An exposed β-strand edge poses a particular chemical problem: its backbone amides and carbonyls are already satisfied by water, so a binder must replace those hydrogen bonds while fitting its side chains to the surroundings. On the host attachment protein from a Hyphomicrobiaceae bacterium, such an edge lay beside a helix bearing both acidic and nonpolar groups. Every structure and binding effect described here came from computational prediction, not experiment.

Target sequence: MKLGANMWIAVLDGAKGLVLVNEGTALEPRLVVRQSFSQDNPPTREQGSDRPGRMNDAVGRHKSSMEAPDLHQRAEDEFVSGIVGELEGAAAKGAFDKIVLVAPPVALGTIRKEIGRALQDKIVKEIAADYVKLPVSEIGKAVERALEG

Starting 70-residue minibinder: QRYYDLEVRFRDGNVVGRIYNRDDPDEVTVEYFVRRGGNRFRVLKIFNSRAEAERFVREKIRELRREEAQ

In the starting model, the binder's fourth strand paired through R40, R42, L44 and I46 with the target's D40, S38, S36 and R34. Binder F41 rested against target F37, F79 and G82, while binder Y32, V34 and K60 gathered around target E86.

## Positions 44 and 59

The first mutant, L to Q at position 44 with E to Q at position 59, came out about level with the starting design in the prediction. Q44 kept the backbone pairing with target S36 and added a hydrogen bond to it, perhaps worth little where water competes. Helical position 59 only grazed target K93 either way.

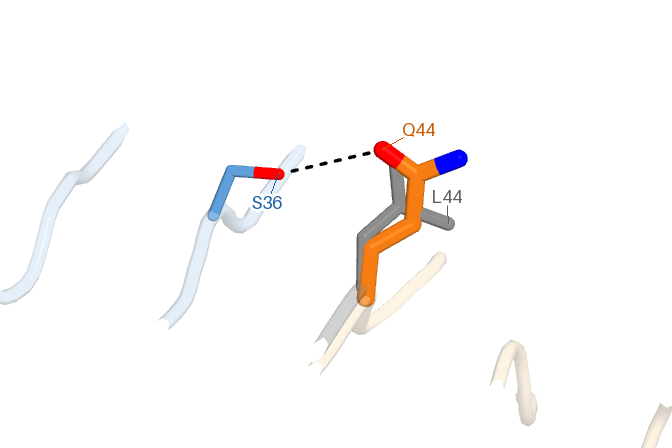
L to Q at position 44 beside target S36, with the old side chain gray, the new one orange and the target blue. These views use one predicted model apiece and draw its polar contacts as dashes; the text follows the consensus of the predictions, so the two can differ.

## Position 63

E to W at position 63 had a neutral predicted effect. The glutamate, on the binder's helix, had formed a salt bridge with target K93, whereas tryptophan found no steady partner. That ion pair appeared dispensable.

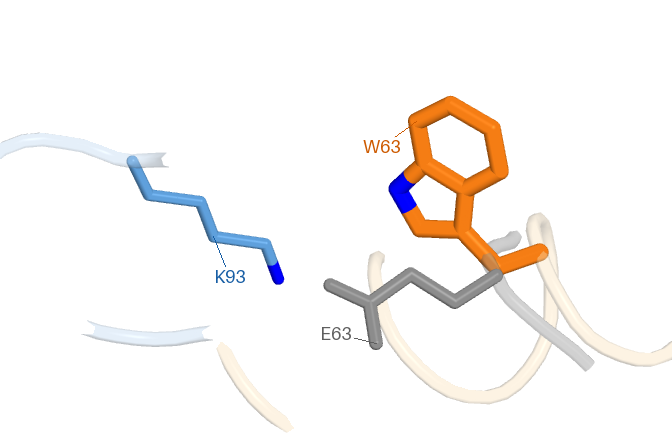
E to W at position 63, with target K93.

## Positions 32 and 41

For Y to K at position 32 with F to Y at position 41, the predicted effect was strongly negative. No reliable binding arrangement emerged. Y32, on the third strand, had packed against target E86 and hydrogen-bonded to it, and F41 had occupied the nonpolar patch. Either mutation could have been responsible.

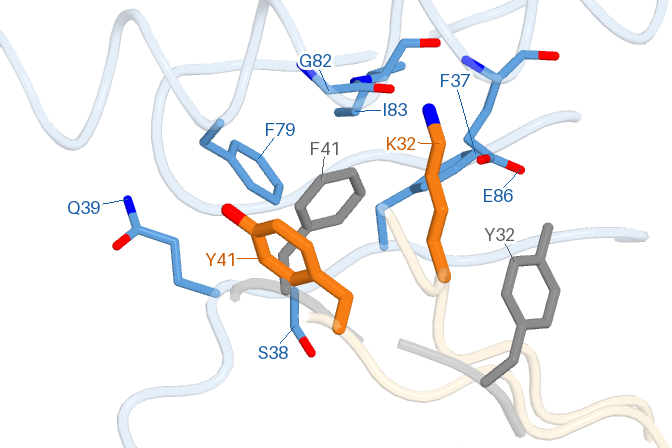
Y to K at position 32 and F to Y at position 41, overlaid on the earlier pose near target F37, F79, G82 and E86.

## Positions 5 and 35

Combining D to E at position 5 with R to E at position 35 left the prediction essentially unchanged. Neither strand position held a steady target contact, before or after. Target E78 exchanged its hydrogen bond with binder N39 for a salt bridge with binder R36.

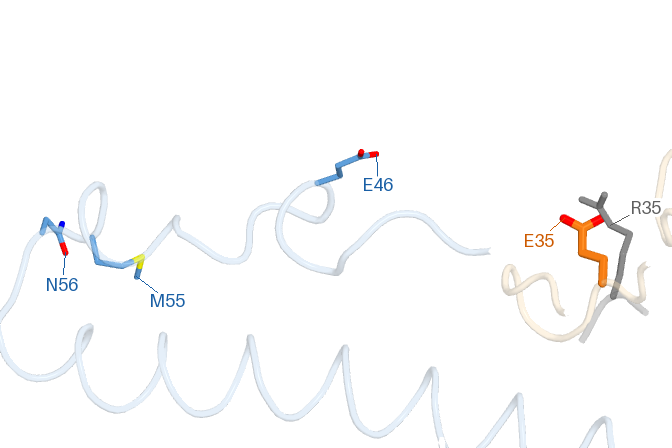
R to E at position 35, with target E46, M55 and N56.

## Positions 31 and 47

The mutant carrying E to L at position 31 and F to T at position 47 came out far behind in the prediction. The model could not place it convincingly. E31 had made no steady contact and F47 had only brushed target R34, so the interface offered little explanation; the binder's own sheet may have suffered.

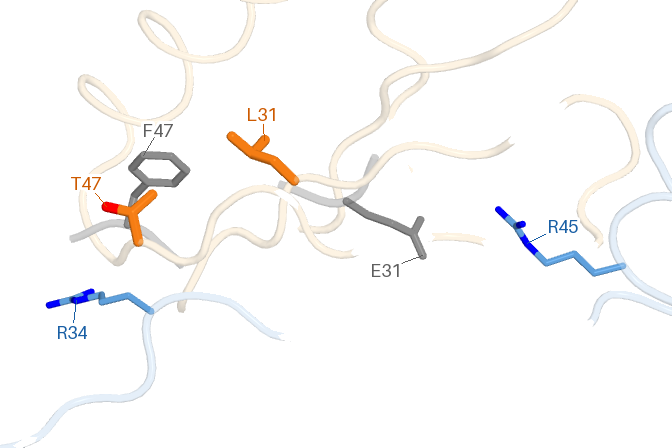
E to L at position 31 and F to T at position 47, overlaid on the earlier pose with target R34 and R45.

## Position 42

R to P at position 42 had a large negative predicted effect. R42 had paired with the backbone of target S38, and the mutant had no dependable docking. Proline lacks an amide hydrogen and fits strands poorly, so it probably interrupted the pairing midway.

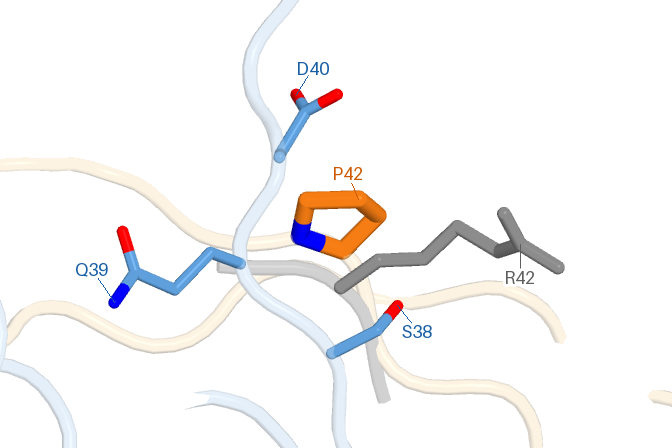
R to P at position 42, overlaid on the earlier pose beside target S38, Q39 and D40.

## Positions 36 and 40

With R to Y at position 36 and R to Y at position 40, the design fell behind in the prediction. Y36 extended the packing from target S81 to E78 and G82 and hydrogen-bonded to E114. Y40 lay against target N41 and P42, but R40's backbone bond and salt bridge to target D40 were gone. Those losses plausibly outweighed the new packing, though the mutations were not separated.

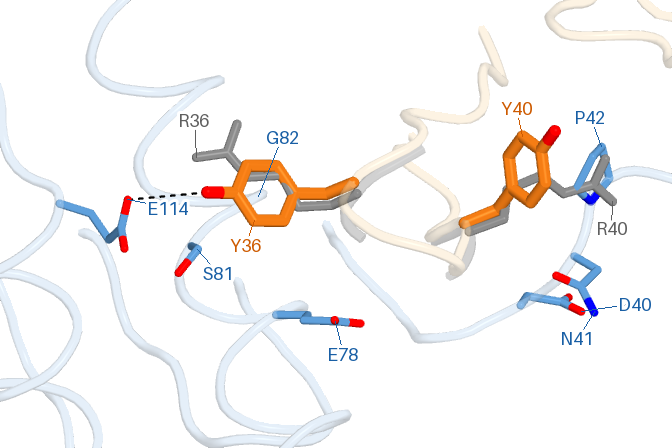
R to Y at positions 36 and 40, with target D40, N41, P42, E78, S81, G82 and E114.

## Positions 33 and 45

The predicted effect of F to Y at position 33 plus K to E at position 45 was negative. Y33 still packed on target D40. E45 kept lysine's packing on target Q35, added a hydrogen bond there and formed a salt bridge with target R34, which lost its bond to binder N48. These contacts did not clearly explain the decline.

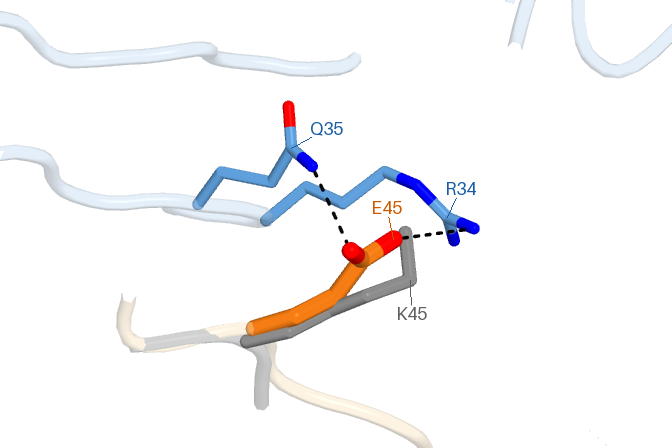
K to E at position 45, with target R34 and Q35.

## Positions 14 and 34

N to L at position 14 and V to R at position 34 together made no appreciable predicted difference. Loop position 14 stayed out of contact. The new arginine packed on target E86 as valine had and added a salt bridge, but binder K60 lost its own, so one cation apparently just replaced another.

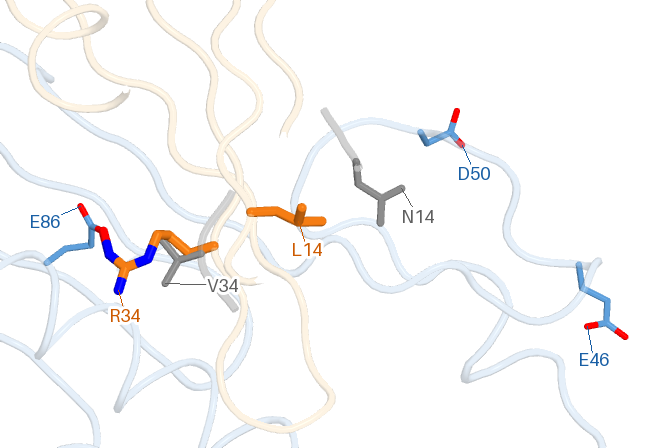
N to L at position 14 and V to R at position 34, with target E46, D50 and E86.

## Positions 39 and 48

Pairing N to T at position 39 with N to R at position 48 gave a predicted draw. T39 retained hydrogen bonding to target E78 and added packing and a backbone bond. In the loop, R48 gave up asparagine's bond to target R34 and reached target E23, but sat near the like charges of target R30 and R34. Gains and costs may have cancelled.

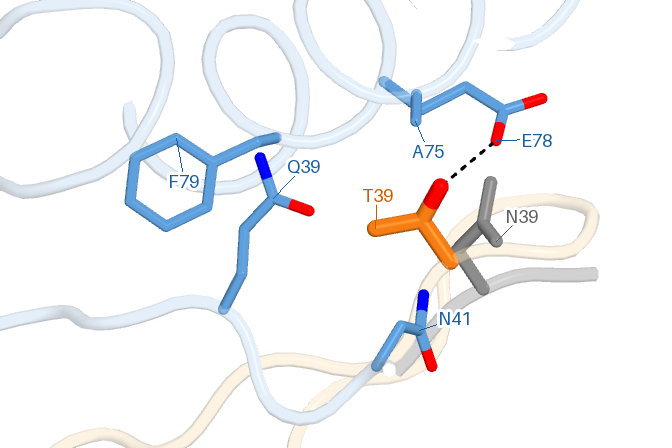
N to T at position 39, with target Q39, N41, A75, E78 and F79.

## Positions 45 and 47

K to N at position 45 with F to D at position 47 came out behind in the prediction. N45 packed on and hydrogen-bonded to target Q35, while D47 formed a salt bridge with target R34, which again lost binder N48. Asparagine and aspartate are poor strand formers, a possible cost here.

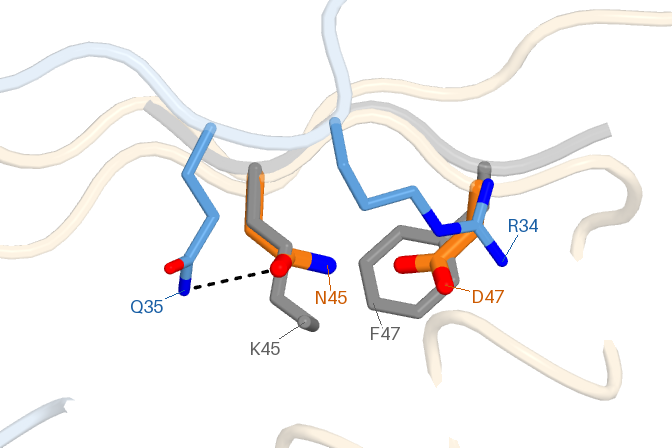
K to N at position 45 and F to D at position 47, with target R34 and Q35.

## Positions 41 and 48

The prediction hardly moved for F to Y at position 41 with N to D at position 48. Y41 preserved the aromatic packing and hydrogen-bonded to the backbone of target G82, although binder Y32 stopped packing on target E86. D48 turned the hydrogen bond with target R34 into a salt bridge. Since tyrosine fitted here, suspicion for the earlier collapse shifted toward lysine at position 32.

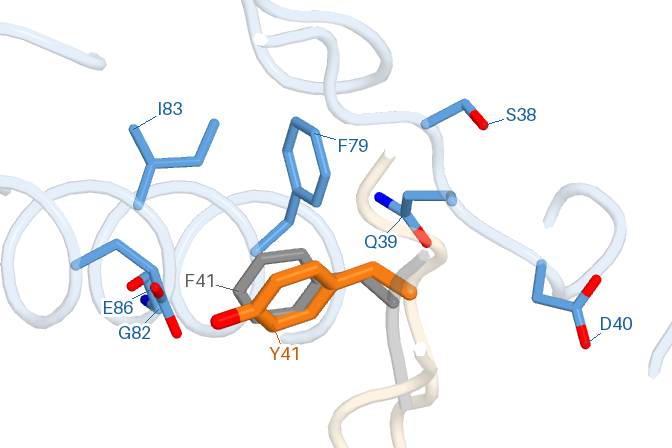
F to Y at position 41, with target F79, G82, I83 and E86.

## Position 59

E to A at position 59 was neutral in the prediction. It removed only a glancing contact with target K93, again suggesting that this part of the helix contributed little.

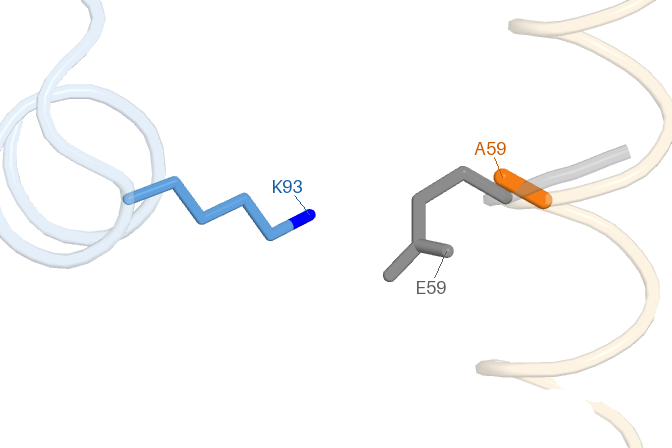
E to A at position 59, with target K93.

## Position 39

N to Y at position 39 came out ahead in the prediction and became the best design so far. Asparagine had hydrogen-bonded to target E78; tyrosine instead packed against target N41, R74, A75 and E78, and binder R36 gained a salt bridge with E78. The ring probably helped by covering alanine and the aliphatic stems of charged residues more broadly than asparagine or threonine could.

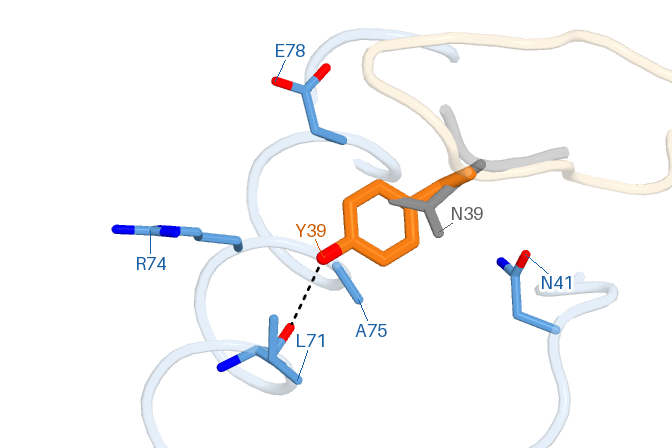
N to Y at position 39, with target N41, L71, R74, A75 and E78.

## Positions 9 and 17

Added to the Y39 design, R to E at position 9 and G to A at position 17 had a positive predicted effect, and both were kept. Neither strand position steadily touched the target, and binder I46 even lost packing on target R34. Replacing a flexible glycine may have steadied the sheet, but the contacts gave no explanation.

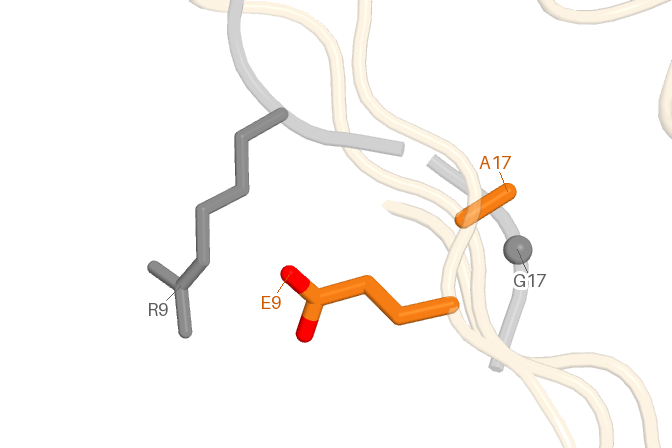
R to E at position 9 and G to A at position 17, with the old binder overlaid on the new pose.

## Positions 15 and 16

V to P at position 15 with V to M at position 16 moved ahead of the best design so far in the prediction and replaced it. Both positions stayed off the interface. Proline might have stiffened the loop, or methionine improved packing from the second strand; their contributions were not separated.

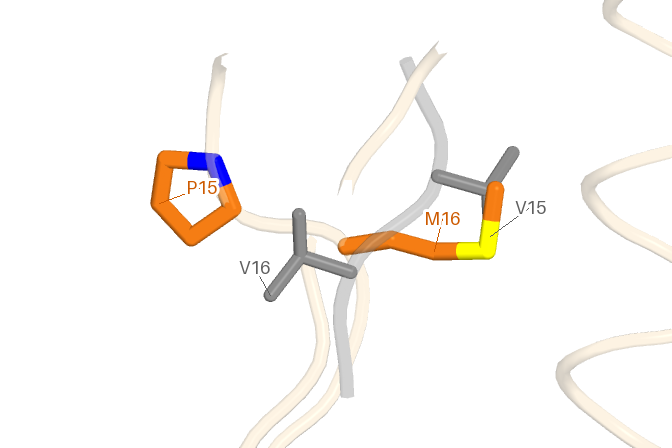
V to P at position 15 and V to M at position 16, with the old binder overlaid on the new pose.

## Positions 42 and 43

For R to F at position 42 with V to M at position 43, the predicted effect was sharply negative. The mutant lacked a credible bound arrangement. Unlike proline, phenylalanine could still offer backbone pairing to target S38, so the cause may have been losing arginine's side chain or crowding target F37, where compact V43 had packed.

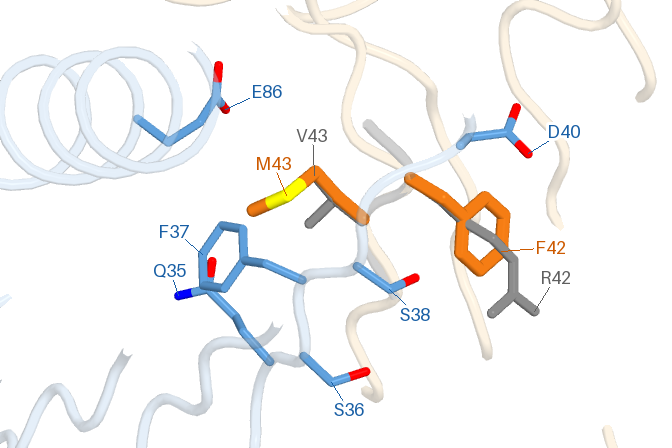
R to F at position 42 and V to M at position 43, overlaid on the earlier pose near target S36, F37 and S38.

## Positions 16 and 39

M to V at position 16 and Y to N at position 39, both reversions, left the mutant far behind the best design so far in the prediction. N39 hydrogen-bonded to target N41 and E78 but kept tyrosine's packing only on N41. Binder R36 lost its salt bridge to E78, and binder R40 its packing on target D40. This agreed with tyrosine's earlier benefit, though V16, still out of contact, may have contributed.

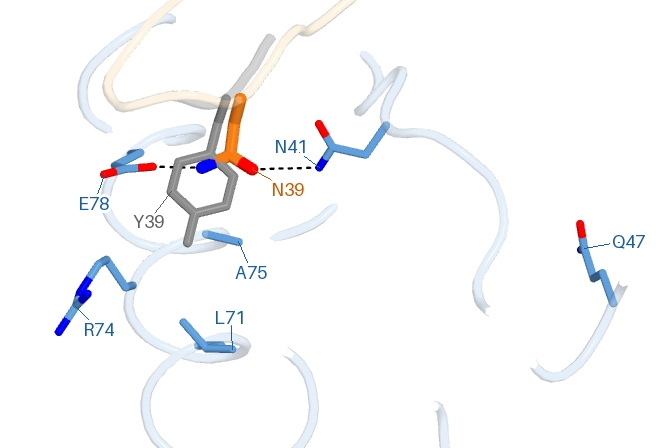
Y to N at position 39, with target N41, R74, A75 and E78.

## What the target wants

The best design overall carried E9, P15, M16, A17 and Y39. It came out far ahead of the start in the prediction, with a confidently modelled interface.

Final sequence: QRYYDLEVEFRDGNPMARIYNRDDPDEVTVEYFVRRGGYRFRVLKIFNSRAEAERFVREKIRELRREEAQ

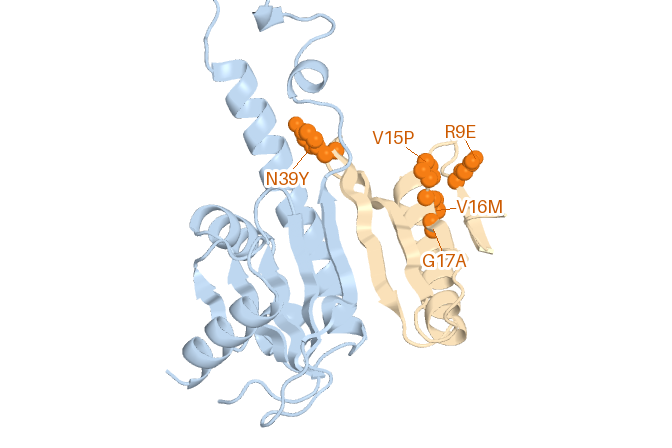
The final complex, with the target pale blue, the binder pale orange and the changed side chains as orange spheres.

The predictions favored an unbroken binder strand paired with target residues 34 to 40, with an aromatic ring at binder position 41 against target F37, F79 and G82, and tyrosine at position 39 over target R74, A75 and E78. The best design also retained compact V43 on target F37, Y32 and K60 at target E86, R40 at target D40, and R36 between target E78 and E114, although these were not tested singly. Changes away from the interface helped too, possibly by supporting the fold.

The predictions argued against proline in the pairing strand and, less directly because the mutations came in pairs, against replacing binder Y32, R40, V43, K45 or F47. Binder positions 44, 48, 59 and 63 were permissive, and extra polar contacts around the rim brought no evident predicted gain.